# Tuning an antibody Fv against an Aquimarina CHRD domain-containing protein

The target, a CHRD domain-containing protein from Aquimarina: MKNLILLLFTVVLFCSSCNNDDDNQTTIKEFTIEESNNSGISGSIFFTKSAASLSDDIFIISVQLTGAELEASYTANIYNNSLSNGGDIAFPLDNFYNLGNSNLMVSSTTHHSSNQIIIEDEVLNYQELIGFDGHIKIFNEDDPSIVVAEGNIGSNAP

The starting antibody Fv: VH: QVQLVQSGAEVKKPGASVKVSCKASGYNFLSGGMHWVRQAPGQGLEWMGRILLKGGFTKYAPRLQDRVTMTRDTSTSTVYMELSSLRSEDTAVYYCARPNHKGQTYWGQGTTVTVSS VL: DVVMTQSPLSLPVTLGQPASISCKSSQSSYHGNLEKLFNWFQQRPGQSPRRLIYEASKRASGVPDRFSGSGSGTDFTLKISRVEAEDVGVYYCMQLSQPPNTFGQGTRLEIK

This is the structural model for those sequences.
Amino acid sequence: MKNLILLLFTVVLFCSSCNNDDDNQTTIKEFTIEESNNSGISGSIFFTKSAASLSDDIFIISVQLTGAELEASYTANIYNNSLSNGGDIAFPLDNFYNLGNSNLMVSSTTHHSSNQIIIEDEVLNYQELIGFDGHIKIFNEDDPSIVVAEGNIGSNAP
Amino acid sequence: QVQLVQSGAEVKKPGASVKVSCKASGYNFLSGGMHWVRQAPGQGLEWMGRILLKGGFTKYAPRLQDRVTMTRDTSTSTVYMELSSLRSEDTAVYYCARPNHKGQTYWGQGTTVTVSS
Amino acid sequence: DVVMTQSPLSLPVTLGQPASISCKSSQSSYHGNLEKLFNWFQQRPGQSPRRLIYEASKRASGVPDRFSGSGSGTDFTLKISRVEAEDVGVYYCMQLSQPPNTFGQGTRLEIK
Repeated sequence: MKNLILLLFTVVLFCSSCNNDDDNQTTIKEFTIEESNNSGISGSIFFTKSAASLSDDIFIISVQLTGAELEASYTANIYNNSLSNGGDIAFPLDNFYNLGNSNLMVSSTTHHSSNQIIIEDEVLNYQELIGFDGHIKIFNEDDPSIVVAEGNIGSNAP
Repeated sequence: QVQLVQSGAEVKKPGASVKVSCKASGYNFLSGGMHWVRQAPGQGLEWMGRILLKGGFTKYAPRLQDRVTMTRDTSTSTVYMELSSLRSEDTAVYYCARPNHKGQTYWGQGTTVTVSS
Repeated sequence: DVVMTQSPLSLPVTLGQPASISCKSSQSSYHGNLEKLFNWFQQRPGQSPRRLIYEASKRASGVPDRFSGSGSGTDFTLKISRVEAEDVGVYYCMQLSQPPNTFGQGTRLEIK
């Protein structure tokens, strides 16, 4: 609980448009990423909209993994449809890196007018993404045939 | 085999509303969005807006946003475009169109809406 | 709004000769998104439009290889290597990168 709260506070601090007021209206939507194939790796994906922008077209997608090997390389993609239905890649996520002196592997990308999310010829905004019919899968680059963590997102999440 | 079939031509008076339907078949209706494009006589194409079919999210052209409404009925695979407070300059052919990421775009046959006193 | 400016607006072409249509976007700074959301459409007389080119340079399914698209940044070109009688119609460029999505004015291609 404290680690999740500290992590959310860290994510908000990295969002330069966030402010410290309780009325900040910063919106964070979290979906759980669960271990697969006995990897010991789990985490969360966050969709973060800064209330300061007041725009659904400016947001951050971030993934935080625990239990990951800090020297390893990981990839993540967002896929169409639920985990059970399966689907093609909708869009890739950025490379993971170790967040300072933490045990977390993190992927974080700011999206805006010059870096939009495009799915099936449609530009999607924050509200459309947090309701997206999709899922996430994470791989170790040394063996991309093995899913190390996965989870439903958007409309497919519990 | 993909088809977008639109409702028939309409004649309306200024100030009325029109609701055009677009029934889809031959593909996954809930995938992606449906766009509406109109073409006044002898003129070019004008984008009106789109609806994402899974979530029902809409985005409208700013100059029409106060008068246009797009909805869908997932049980009948049908999208609707309603334009209110009609004016003579709204006389046009109205098209529904559906892009997909594999390079195919499907267009309805068009619906002529005539606004006259 | 992003303005898409086509030239020429009227293009008479001798059968079997090449044709070229230019489209310029008023959007002044981009990092690749316009190219991924840039299309060319063809509207034959009395028909609904159809997509010819997507992502600036990729031919849509069923489009003959005499059609090609190119361009980057704000400048895009549609080329027809050998014009055929069935190519008569109006050609539109379109951007979907910034709402409202916008079309060019159209280029009328005719056989002279």

The site is an acidic stretch of loop and helix. Target E120, D121, E122, E128 and D133 supply negative charge, I118 and V123 offer hydrophobic surface, and S113 and Q116 make hydrogen bonds.

Binder residues are marked heavy or light, numbered sequentially along each chain. Each step is compared with the parent, the best design so far. All structures and outcomes are computed rather than measured, so real binding may differ.

## Step 1: heavy H101S

Q: Would you expect heavy H101S to loosen this binder's hold on the target?

A: Yes, the predicted hold loosens sharply. Heavy H101, in CDR-H3, has no consistent target contact, yet with serine the binder cannot be placed reliably. The contacts do not explain why. The parent stays.

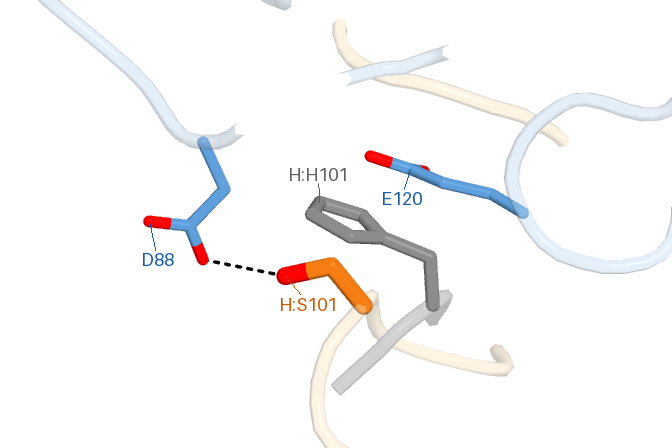
Heavy H101S (old side chain gray, new orange) with target D88 and E120 (blue), the parent overlaid on the new pose. Each close-up shows one of several predicted models, with close polar atoms joined by dashes; a bond that most other predictions lack is treated as absent in the text.

## Step 2: light G32E

Q: How would you characterise the impact of light G32E on the bound state?

A: The modelled bound state is destabilised. This CDR-L1 glycine makes no lasting contact, and glutamate leaves the pose uncertain. Extra negative charge may suit an acidic site poorly, or the loop may need glycine's flexibility. Glycine stays.

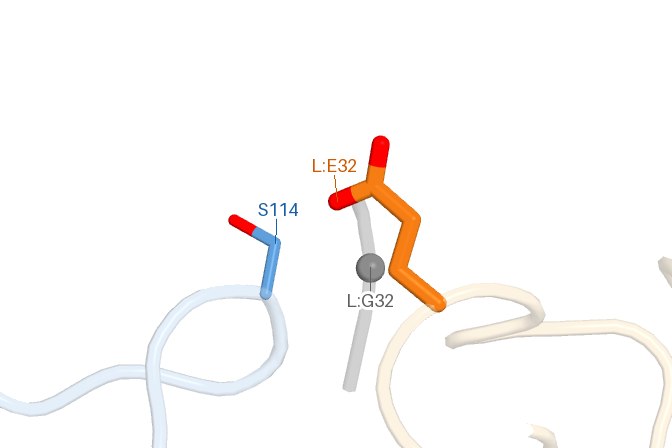
Light G32E with target S114.

## Step 3: light L96H

Q: What does light L96H do to binding strength?

A: Predicted binding strength increases. Both leucine and histidine only graze target D121 and V123 from CDR-L3, but neighbouring light S97 gains another hydrogen bond to target Q116. A polar side chain plausibly sits better beside aspartate. This becomes the parent.

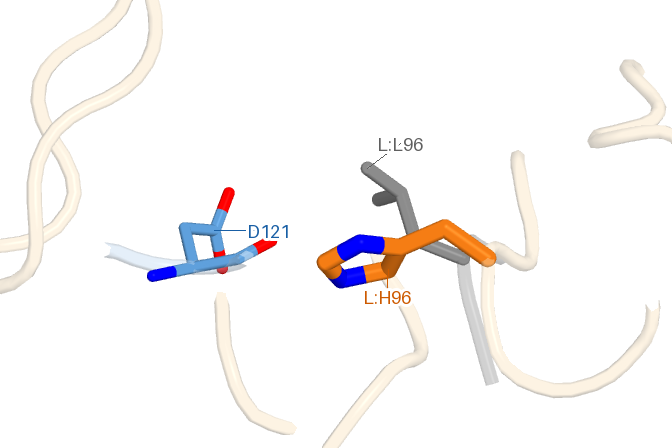
Light L96H with target D121.

## Step 4: heavy F57H

Q: Can you predict how heavy F57H affects complex formation?

A: Complex formation is predicted to be strongly disfavoured. Heavy F57, in CDR-H2, rests against the target helix at Q127 and E128. With histidine, no dependable pose emerges, suggesting that a smaller, polar ring cannot replace that packing. Phenylalanine stays.

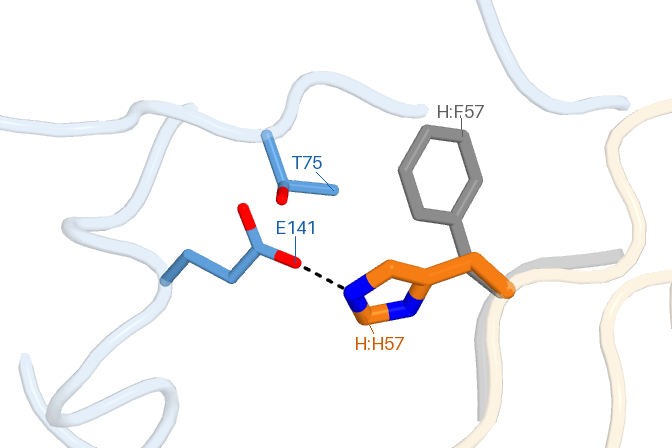
Heavy F57H with target T75 and E141, the parent overlaid on the new pose.

## Step 5: heavy F57R + light H31Y + light L37W

Q: What happens to binding with heavy F57R + light H31Y + light L37W?

A: Binding is expected to deteriorate badly. In the parent, heavy F57 lies against target Q127 and E128, light H31 against target S113, and light L37 against target I118 and V123. Changing them together leaves the pose unresolved, and no single substitution can be blamed. None is kept.

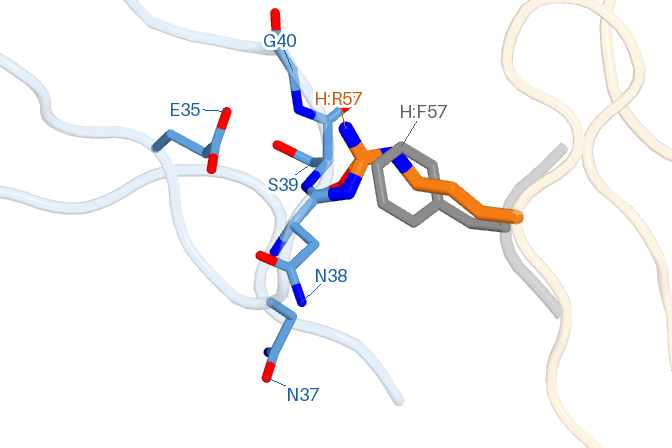
Heavy F57R with target E35 and N37 to G40, the parent overlaid on the new pose.

## Step 6: heavy F57K

Q: Would you expect heavy F57K to loosen the hold?

A: Yes, the computed hold loosens greatly. Lysine could in principle pair with target E128, but without the ring against target Q127 and E128, the binder's placement becomes doubtful. Hydrophobic packing seems to matter more here than complementary charge. The parent stands.

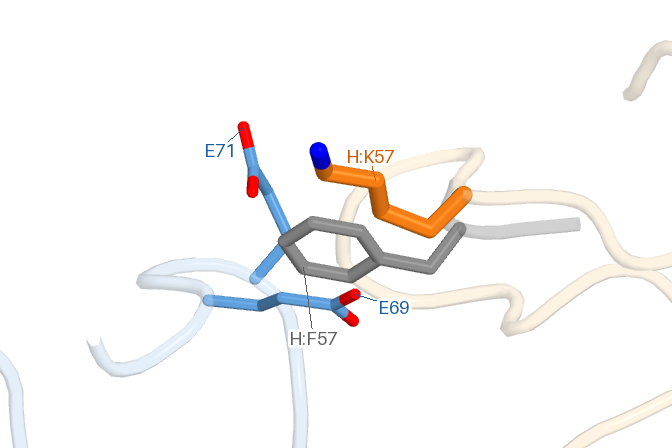
Heavy F57K with target E69 and E71, the parent overlaid on the new pose.

## Step 7: heavy L53P + heavy H101S + light H96R

Q: How does the bound state respond to heavy L53P + heavy H101S + light H96R?

A: It is predicted to be stabilised. Where histidine only brushes target D121, light R96 forms a salt bridge with it and a hydrogen bond to its backbone. Heavy position 53 still makes no regular contact, while heavy S101 skims target D121 as well as E120. Meanwhile, light N33 loses packing with target Q116, light L37 loses it with target I118, and light S97 gives up its extra hydrogen bond.

Arginine is the likeliest contributor, though nothing isolates it. Notice that heavy H101S, unfavourable alone, is tolerated in this company. All three carry forward.

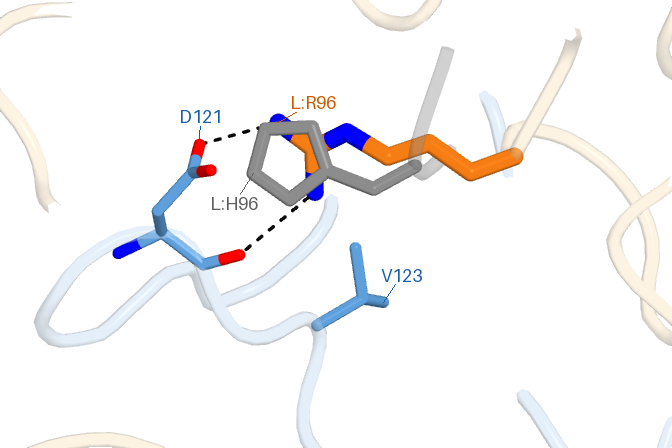
Light H96R with target D121 and V123.

## Step 8: light E35L

Q: What is the impact of light E35L on binding strength?

A: Computed binding strength increases. Neither residue at this CDR-L1 position steadily touches the target, so contacts offer no explanation. Removing a negative charge may ease longer-range repulsion from the acidic site. Leucine joins the parent.

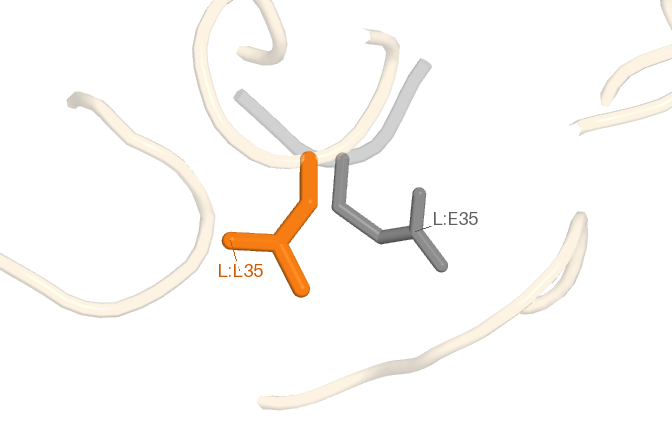
Light E35L, with no target residue close enough to draw.

## Step 9: heavy G103I

Q: What do you predict for complex formation with heavy G103I?

A: It is predicted to be disfavoured. Neither residue engages the target, but contacts shift elsewhere. Heavy S31 and G32 gain hydrogen bonds to target E120, and heavy S101 gains one to target D121. However, heavy R98 loses its salt bridge to target E120, and heavy F57 and P99 lose packing with target Q127 and D121, respectively. A branched side chain may reshape CDR-H3. Glycine stays.

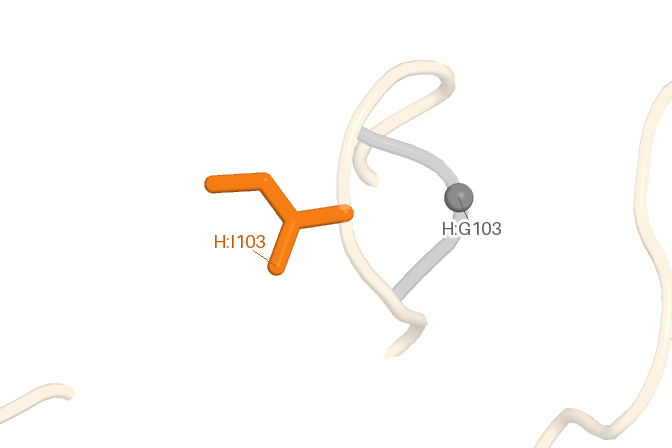
Heavy G103I, the parent overlaid on the new pose, with no target residue in drawing range.

## Step 10: heavy G103T + heavy T105F + light L34S

Q: What happens to binding when the binder carries heavy G103T + heavy T105F + light L34S?

A: Binding is expected to deteriorate. None of these positions holds a steady contact, before or after. Heavy S31 and G32 again gain hydrogen bonds to target E120, and heavy L52 meets target L124. But target E120 loses its salt bridge with heavy R98 and packing with heavy S101, while heavy F57 leaves target Q127. The resemblance to step 9 points to the lost glycine without proving it responsible. The parent stays.

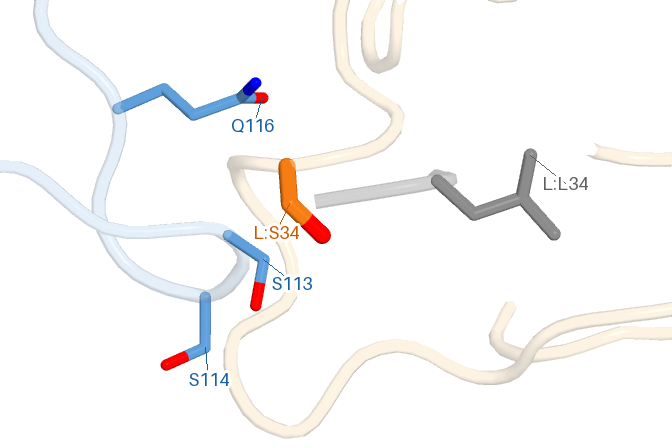
Light L34S with target S113, S114 and Q116, the parent overlaid on the new pose.

## Step 11: heavy K59R + light L34S + light P99F

Q: Would you expect heavy K59R + light L34S + light P99F to loosen the hold?

A: No, the predicted hold tightens. Heavy K59 donates a hydrogen bond to the backbone of target V123, whereas arginine forms a salt bridge with target D57 and leans against N125. Light F99 newly grazes target D57, and light position 34 still lacks a stable contact. Heavy F57 and P99 lose packing with target Q127 and D121, respectively. Arginine's broad, charged tip may outweigh those losses, but the credit belongs to the set. All three are kept.

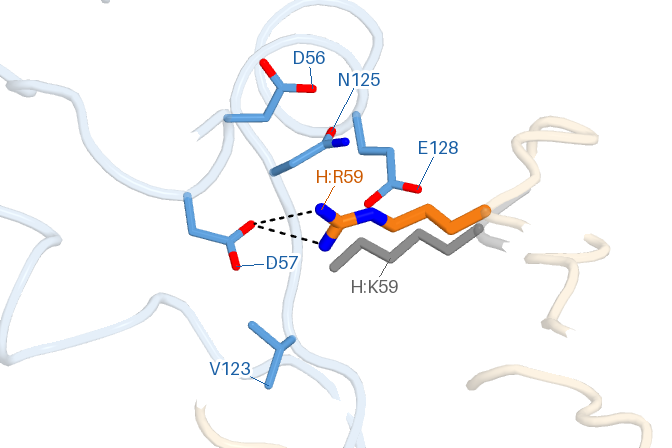
Heavy K59R with target D56, D57, V123, N125 and E128.

## Step 12: heavy R50S

Q: How would you characterise the bound state after heavy R50S?

A: The modelled bound state is severely destabilised. Heavy R50 forms salt bridges with target E122 and E128 and a hydrogen bond to the backbone of target V123. Serine has neither the charge nor the reach, which probably explains why no convincing pose remains. Arginine stays.

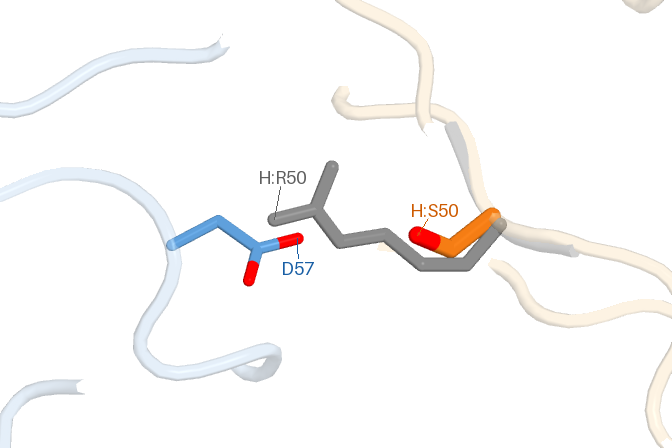
Heavy R50S with target D57, the parent overlaid on the new pose.

## Step 13: heavy L52F

Q: How does heavy L52F affect binding strength?

A: Predicted binding strength falls steeply. Leucine nestles against target E122 and E128, while phenylalanine keeps E122 but trades E128 for L124. The ring may crowd the salt bridges of heavy R50, although the contacts alone hardly explain so large a drop. Leucine stays.

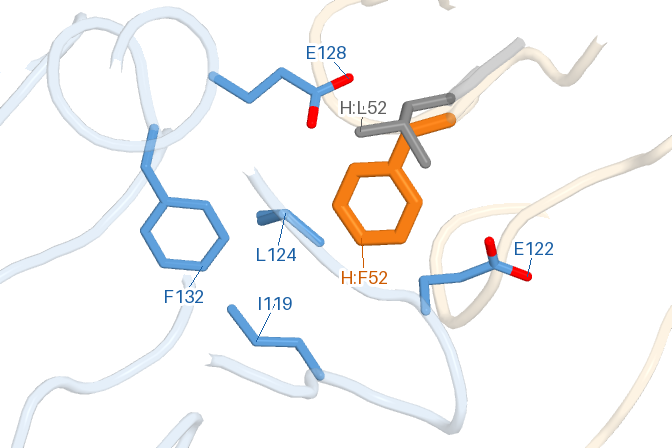
Heavy L52F with target I119, E122, L124, E128 and F132.

## Step 14: light Y30F

Q: What outcome do you predict for complex formation with light Y30F?

A: Complex formation is predicted to be essentially unaffected. Removing the hydroxyl ends a faint contact with target S113, while the backbone of heavy G33 gains a hydrogen bond to target E122. The hydroxyl appears to matter little. The parent is retained.

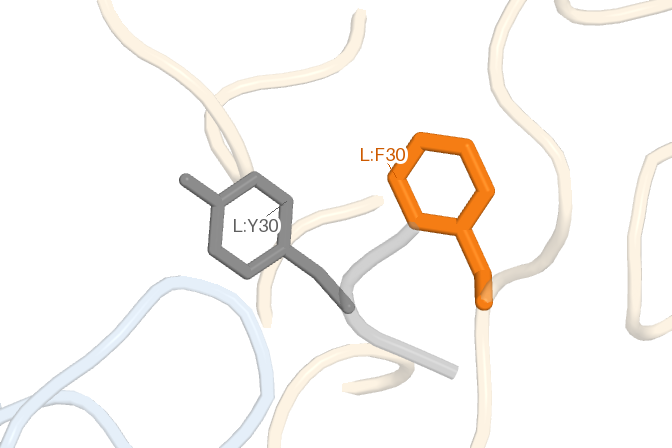
Light Y30F, the parent overlaid on the new pose, with no target residue near enough to show.

## The resulting design

The design from step 11 is the overall best, with a confidently modelled interface and far better predicted binding than the start. It carries heavy L53P + K59R + H101S and light L34S + E35L + L96R + P99F.

Its sequence: VH: QVQLVQSGAEVKKPGASVKVSCKASGYNFLSGGMHWVRQAPGQGLEWMGRILPKGGFTRYAPRLQDRVTMTRDTSTSTVYMELSSLRSEDTAVYYCARPNSKGQTYWGQGTTVTVSS VL: DVVMTQSPLSLPVTLGQPASISCKSSQSSYHGNSLKLFNWFQQRPGQSPRRLIYEASKRASGVPDRFSGSGSGTDFTLKISRVEAEDVGVYYCMQRSQFPNTFGQGTRLEIK

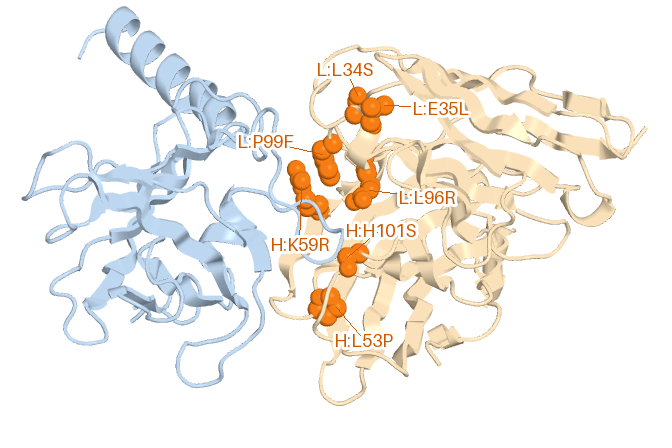
The final complex, target pale blue and binder pale orange, with side chains that differ from the start as orange spheres.

## What this target wants

The predictions favour well-placed positive side chains: heavy R50 facing target E122 and E128, heavy K54 facing target D133, heavy R59 facing target D57, and light R51 and R96 facing target D121. Heavy H35 adds a hydrogen bond to target E122, as light N33 and the backbone of light S97 do to target Q116.

They also favour fitted hydrophobic packing, with phenylalanine at heavy 57 and leucine at heavy 52 against target E128, and light L37 over target I118 and V123. They disfavour acidic residues at light 32 and 35, polar or charged replacements for heavy F57, an aromatic ring at heavy 52, shortening heavy R50 to serine, and branched side chains in place of heavy G103.